# Reading the interface of a minibinder against a DUF1934 protein

Target, a DUF1934 domain-containing protein from Clostridiaceae: MSTLKAKKIIDTIDKGIELNPTTIEFKHTEKLIVDGAFEEVETIKALKVLIYLEDSSNKIVIDSKTQGTSYSTDKYKMIANKDADIEINPKEAIEFKCLEGHMKVTATYPIQIENTICGYMCDLERVD

Starting binder, 70 residues: DNEAIIAENTRLYKELKAQADPNNKRLRIALKTLKDLIDDMKKYPEHIGILAKLATPFVAPIKVLIAQSQ

The site spans the target's N-terminal loop (Ser2 to Leu4), a helical face from Lys8 to Leu19, and strands bearing Leu50, Tyr52, Glu54, Ile79, Ile113 and Met121. The binder meets it with helices 2 and 3 and their connecting loop.

All structures and binding effects here are predicted by computation, not measured. Each mutant is built on and compared with the reference, the best design so far.

## The helical face and the strands

Q: What happens with asparagine in place of the binder's Asp40 and serine in place of Ala60?

A: Computed binding holds steady. The salt bridge to target Lys8 disappears and contact with target Tyr52 fades, while binder Lys53 settles against target Met121, possibly compensating.

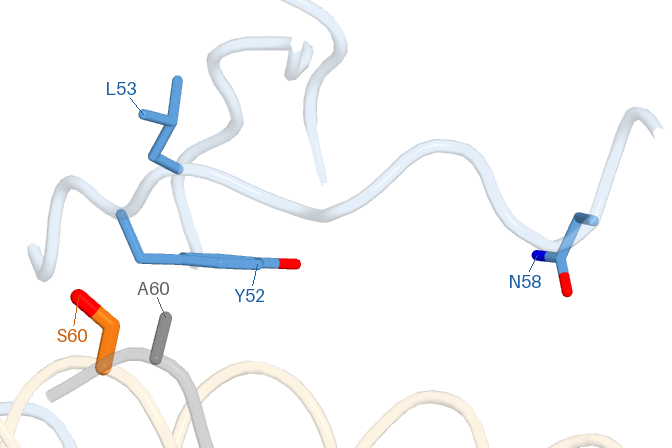
Serine in place of Ala60, with the old side chain gray, the new one orange, and target Tyr52, Leu53 and Asn58 blue. Dashes in these pictures mark polar contacts in a single prediction; the text counts only contacts that most of the models share.

Q: What does glutamate in place of Lys63 do?

A: It leaves computed binding about the same. The pose shifts, but neither side chain keeps hold of the target.

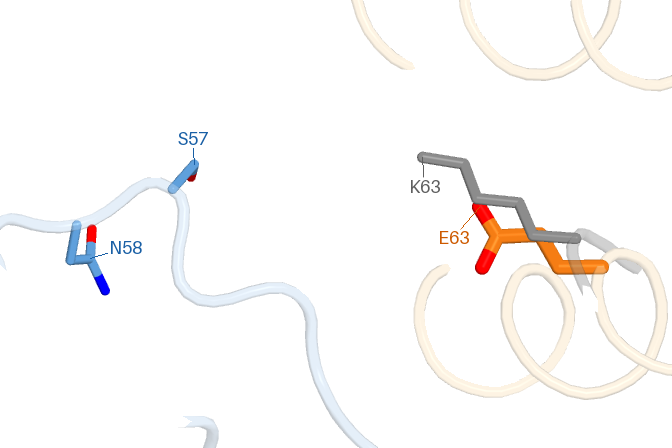
Glutamate in place of Lys63, with target Ser57 and Asn58.

Q: How does leucine in place of Ala60 fare?

A: Computed binding stays level. Position 60 loses target Tyr52, while binder Lys53 and Pro57 pick up target Met121 and Ile79, respectively.

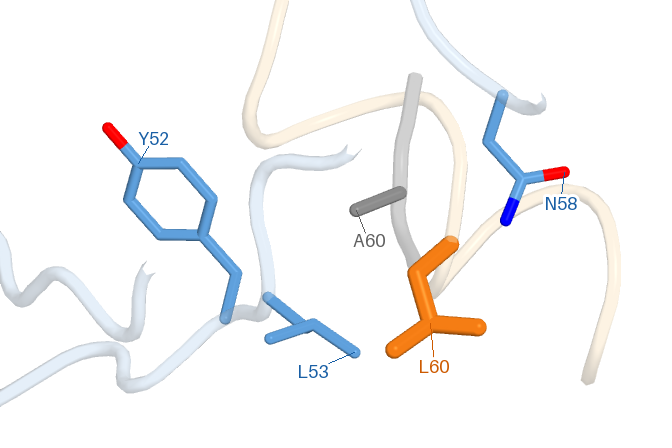
Leucine in place of Ala60, with target Tyr52, Leu53 and Asn58.

Q: And tyrosine in place of Arg26?

A: Computed binding hardly moves. Arginine donates a hydrogen bond to the backbone of target Leu19, which tyrosine only grazes, so that bond seems dispensable.

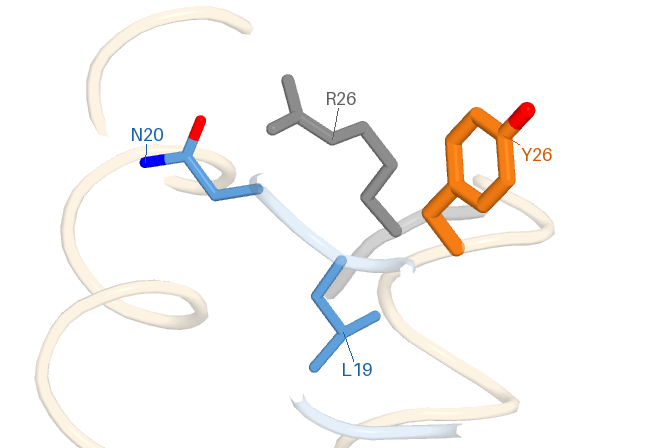
Tyrosine in place of Arg26, with target Leu19 and Asn20.

## The connecting loop and the binder's helices

Q: What follows from glutamine in place of Ala4 and glutamate in place of His47?

A: Computed binding is essentially unchanged. Binder position 4 stays off the target, and Glu47 keeps target Leu4 while letting go of Ile113.

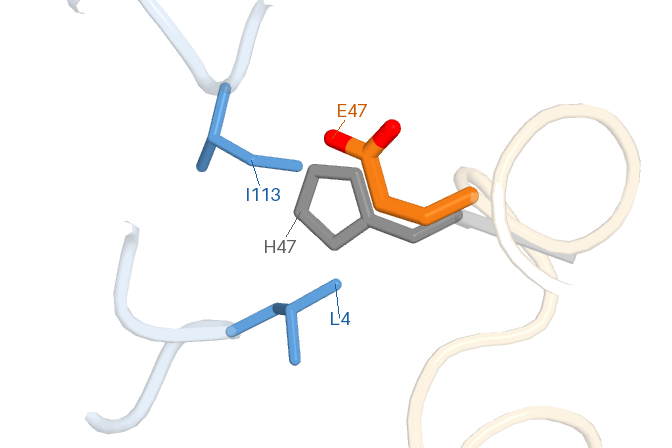
Glutamate in place of His47, with target Leu4 and Ile113.

Q: What about arginine in place of Lys53 and isoleucine in place of Ala60?

A: This mutant matches the reference in computed binding. Position 53 still skims target Met121 and position 60 still rests on target Tyr52, though binder Thr56 leaves target Glu54.

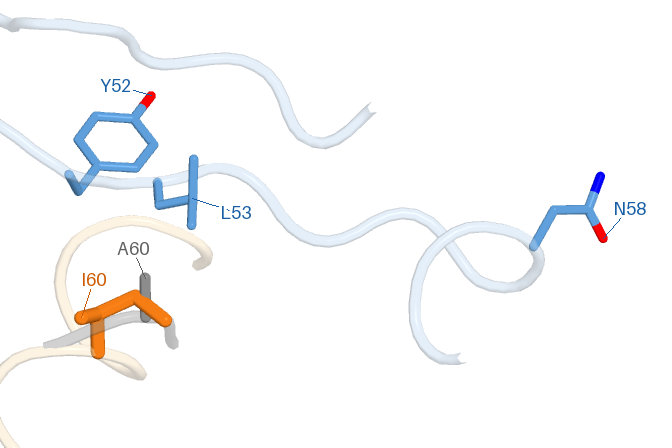
Isoleucine in place of Ala60, with target Tyr52, Leu53 and Asn58.

Q: What does histidine in place of Lys63 do?

A: Computed binding stays flat. Histidine reaches target Ile62 and binder Asp36 forms a salt bridge with target Lys8, while Thr56 again loses target Glu54.

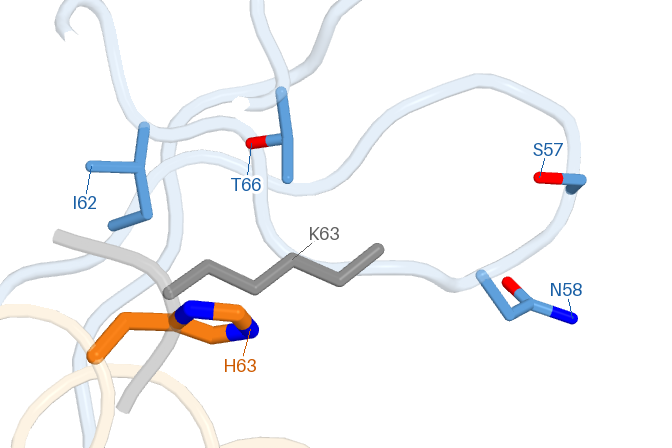
Histidine in place of Lys63, with target Ser57, Asn58, Ile62 and Thr66.

Q: What happens with phenylalanine in place of Leu37 and arginine in place of Tyr44?

A: Computed binding goes down sharply. In the reference, Leu37 lies against target Thr12, while Tyr44 hydrogen-bonds to target Ser2 and covers Thr3 and Leu4. The mutant cannot be placed reliably on the target. Crowding at 37 or trading a ring for a charge at 44 could be responsible, but the two cannot be separated.

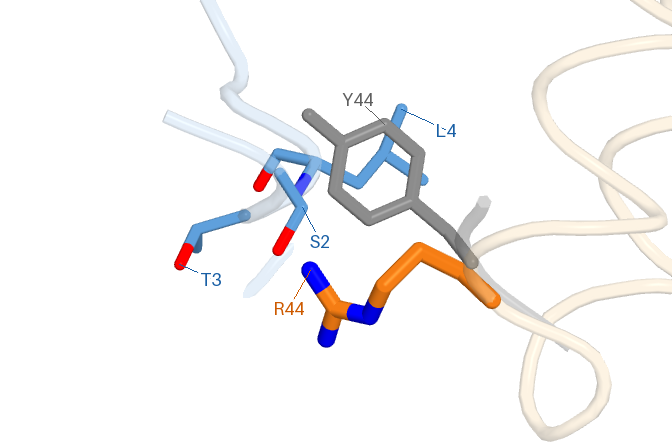
Arginine in place of Tyr44, with target Ser2, Thr3 and Leu4.

Q: How do isoleucine in place of Ala55 and tyrosine in place of Phe58 fare?

A: There is no appreciable change in computed binding. Position 55 makes no lasting contact. Tyr58 keeps the ring's packing against target Thr12, Gly16 and Leu19, adds Lys15, and hydrogen-bonds to the backbone of Thr12 and Gly16 in a shifted pose. The cost of burying a hydroxyl may cancel those gains.

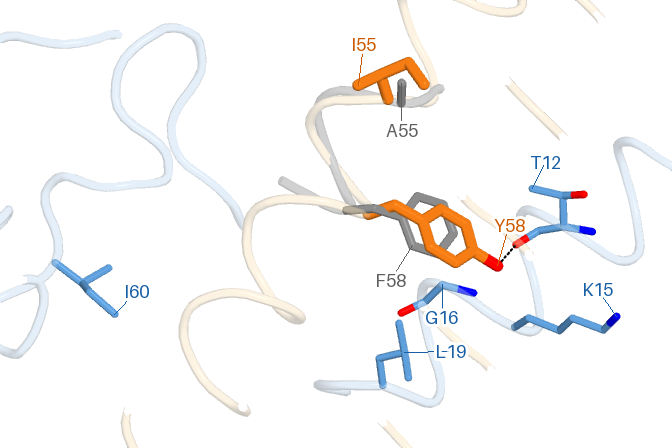
Tyrosine in place of Phe58 and isoleucine in place of Ala55, with target Thr12, Lys15, Gly16, Leu19 and Ile60.

Q: And histidine in place of Asn9, in helix 1?

A: Computed binding is much the same. Neither residue engages the target, and binder Thr56 slips off target Glu54 without evident cost.

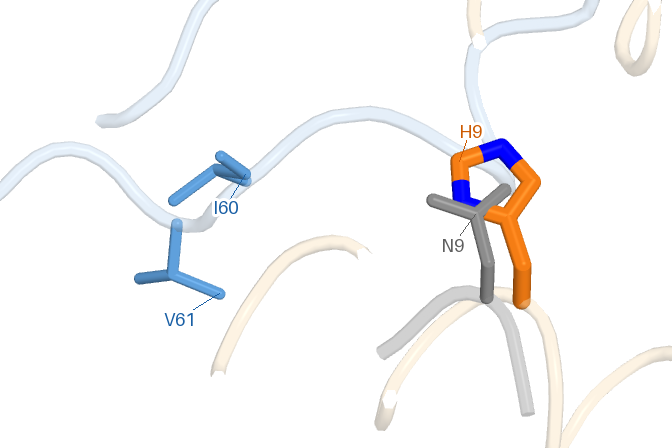
Histidine in place of Asn9, with target Ile60 and Val61.

Q: What follows from glutamine in place of Leu37 and leucine in place of Ala60?

A: Computed binding goes down. The two positions still touch target Thr12 and Tyr52, respectively, and the contact changes elsewhere have all appeared harmlessly before. Since Leu60 alone is neutral, Gln37 is the likely cause, perhaps because a polar amide sits poorly where leucine supplies hydrophobic packing.

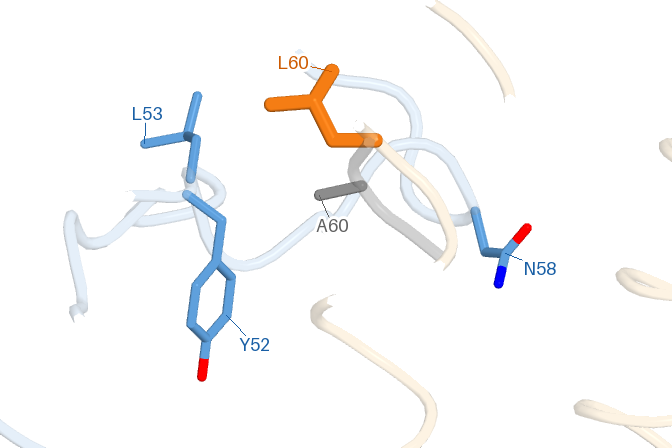
Leucine in place of Ala60, with target Tyr52, Leu53 and Asn58.

## Around target Leu19, Tyr52 and Met121

Q: What does isoleucine in place of Arg26 do?

A: Computed binding holds. Like tyrosine, isoleucine gives up the backbone hydrogen bond and merely brushes target Leu19.

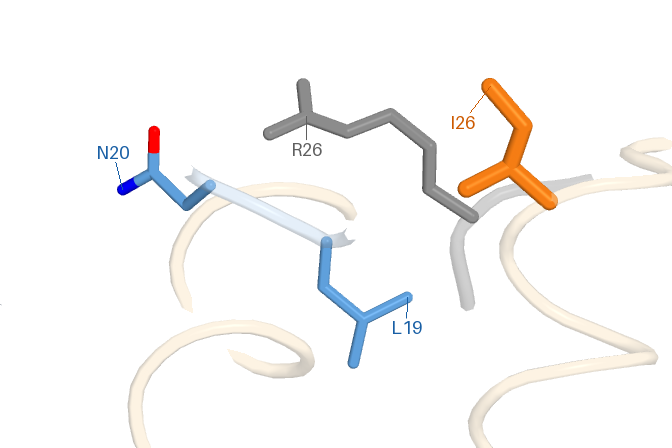
Isoleucine in place of Arg26, with target Leu19 and Asn20.

Q: What about methionine in place of the binder's Ala52?

A: The swap leaves computed binding level. Even the longer side chain finds no stable partner on the target from this helix 3 position.

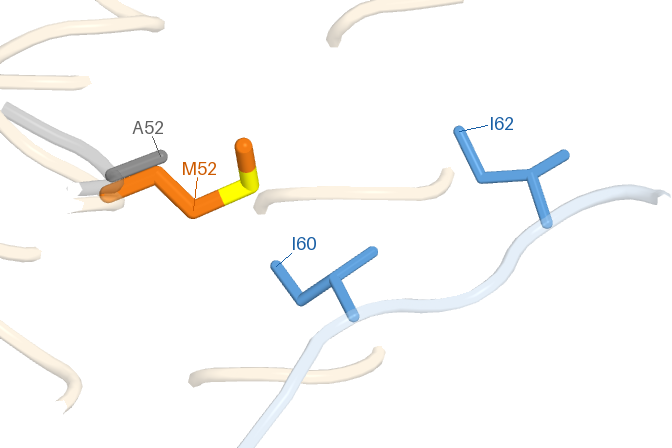
Methionine in place of Ala52, with target Ile60 and Ile62.

Q: And glutamine in place of Lys53?

A: Computed binding scarcely differs. Both side chains just reach target Met121, so the positive charge appears unimportant.

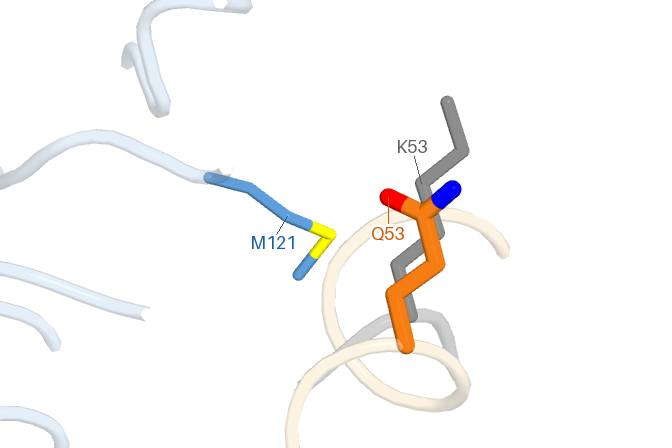
Glutamine in place of Lys53, with target Met121.

Q: How do serine in place of Lys53 and alanine in place of Thr56 fare?

A: Computed binding goes up, and this mutant replaces the starting design as the reference. Ser53 keeps a faint contact with target Met121, Ala56 gives up threonine's packing against target Glu54, and both graze target Tyr52. These contacts do not explain the gain. Smaller side chains may let helix 3 sit more comfortably on the strands, but neither swap can be credited alone.

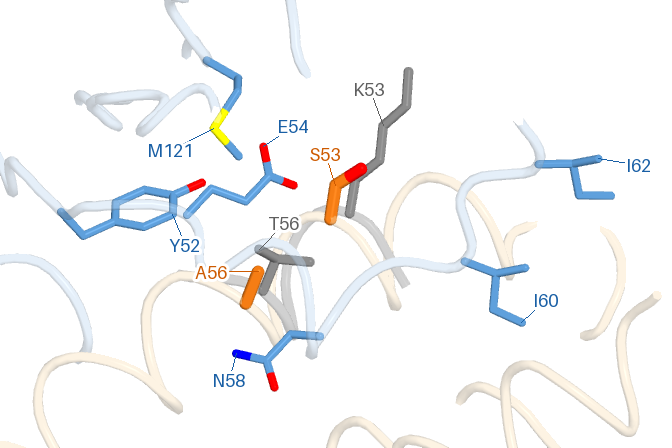
Alanine in place of Thr56 and serine in place of Lys53, with target Tyr52, Glu54, Asn58, Ile60, Ile62 and Met121.

Q: What happens with alanine in place of Pro57?

A: The swap sends computed binding up and joins the reference. Alanine retains target Tyr52 and adds Ile79. Binder Ser53 and Ala60 now press against target Met121 and Tyr52, though Tyr44 loses its hydrogen bond to target Ser2. Proline lacks the backbone NH that a helix uses for hydrogen bonding, so alanine plausibly gives a more regular helix that fits the strands better.

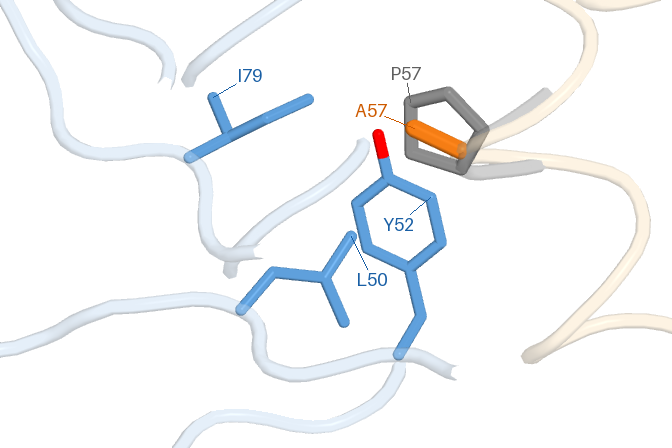
Alanine in place of Pro57, with target Leu50, Tyr52 and Ile79.

Q: What does lysine in place of Arg26 do?

A: Computed binding stays put, so arginine remains. Lysine preserves the backbone hydrogen bond to target Leu19 and also leans on that residue, while binder Asp36 pairs with target Lys8.

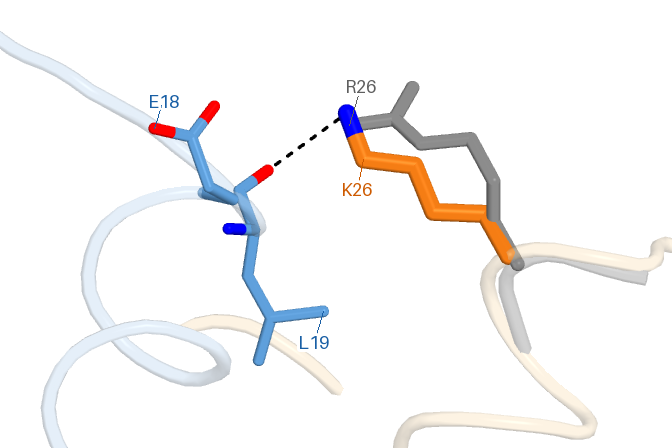
Lysine in place of Arg26, with target Glu18 and Leu19.

Q: What about threonine in place of Pro61?

A: Computed binding goes up, making this the new reference. Proline sits against target Leu19 and Leu50, whereas threonine only skims them and Asn20. Binder Arg26 gains packing against target Leu19, Tyr44 recovers its bond to target Ser2, and Ala57 loses target Ile79. Since position 61 itself touches less, the benefit may come from removing another proline from helix 3.

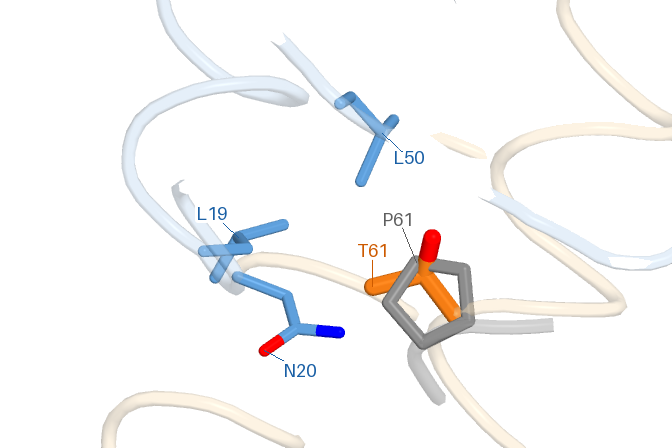
Threonine in place of Pro61, with target Leu19, Asn20 and Leu50.

Q: What follows from lysine in place of Arg26 and threonine in place of Ala56?

A: Computed binding is about equal, and the reference stands. Position 26 keeps its contacts with target Leu19, which binder Leu65 now also reaches. In this background both alanine and threonine rest on target Glu54, suggesting that Ala56 is not essential.

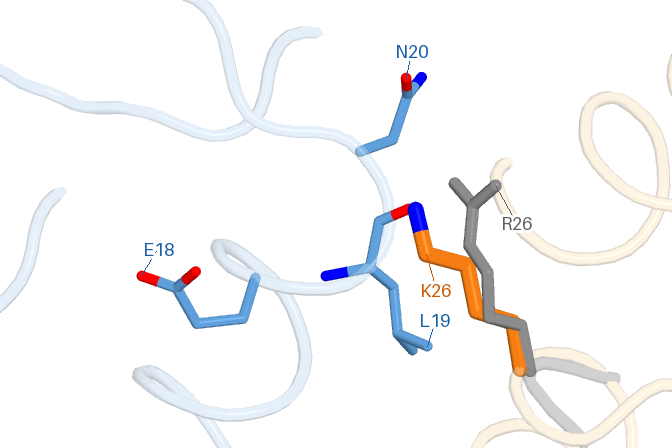
Lysine in place of Arg26, with target Glu18, Leu19 and Asn20.

## The whole interface

The best design carries Ser53, Ala56, Ala57 and Thr61. Its computed binding is far above that of the start, and its interface is confidently predicted.

Final binder: DNEAIIAENTRLYKELKAQADPNNKRLRIALKTLKDLIDDMKKYPEHIGILASLAAAFVATIKVLIAQSQ

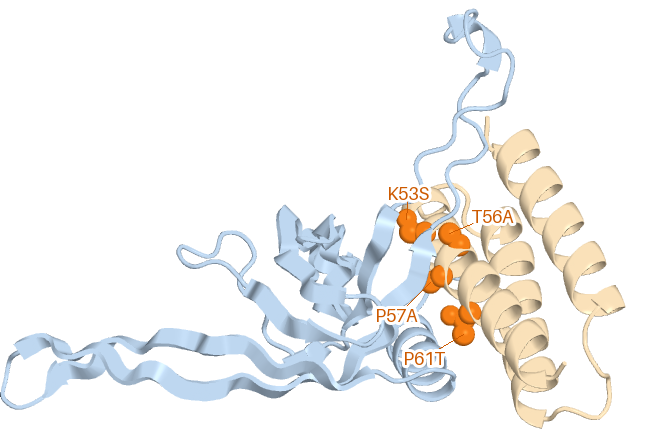
The final complex, with the target pale blue, the binder pale orange and side chains that differ from the start as orange spheres.

The predictions favor hydrophobic cover for the target's helix and N-terminal loop: binder Leu37 on target Thr12, Tyr44 and Leu51 on target Leu4, Leu54 on target Ile9, and an aromatic ring at 58 over target Thr12, Gly16 and Leu19. Leu51 and Leu54 are never varied, so their role rests on modelled contacts alone. Glutamine at 37 is best avoided, as is phenylalanine at 37 combined with arginine at 44.

Polar contacts seem more negotiable. Binder Asp36 and Asp40 pair with target Lys8, Lys63 pairs with target Asp55, and Arg26 bonds to the backbone of target Leu19, yet the swaps tried at 26, 40 and 63 leave computed binding level.

Across target Tyr52, Glu54 and Met121, the predictions favor a helix 3 with compact side chains and no proline at 57 or 61: serine at 53, alanine or threonine at 56, alanine at 57 and threonine at 61. Alanine suffices at 60, where extra bulk brings no predicted gain.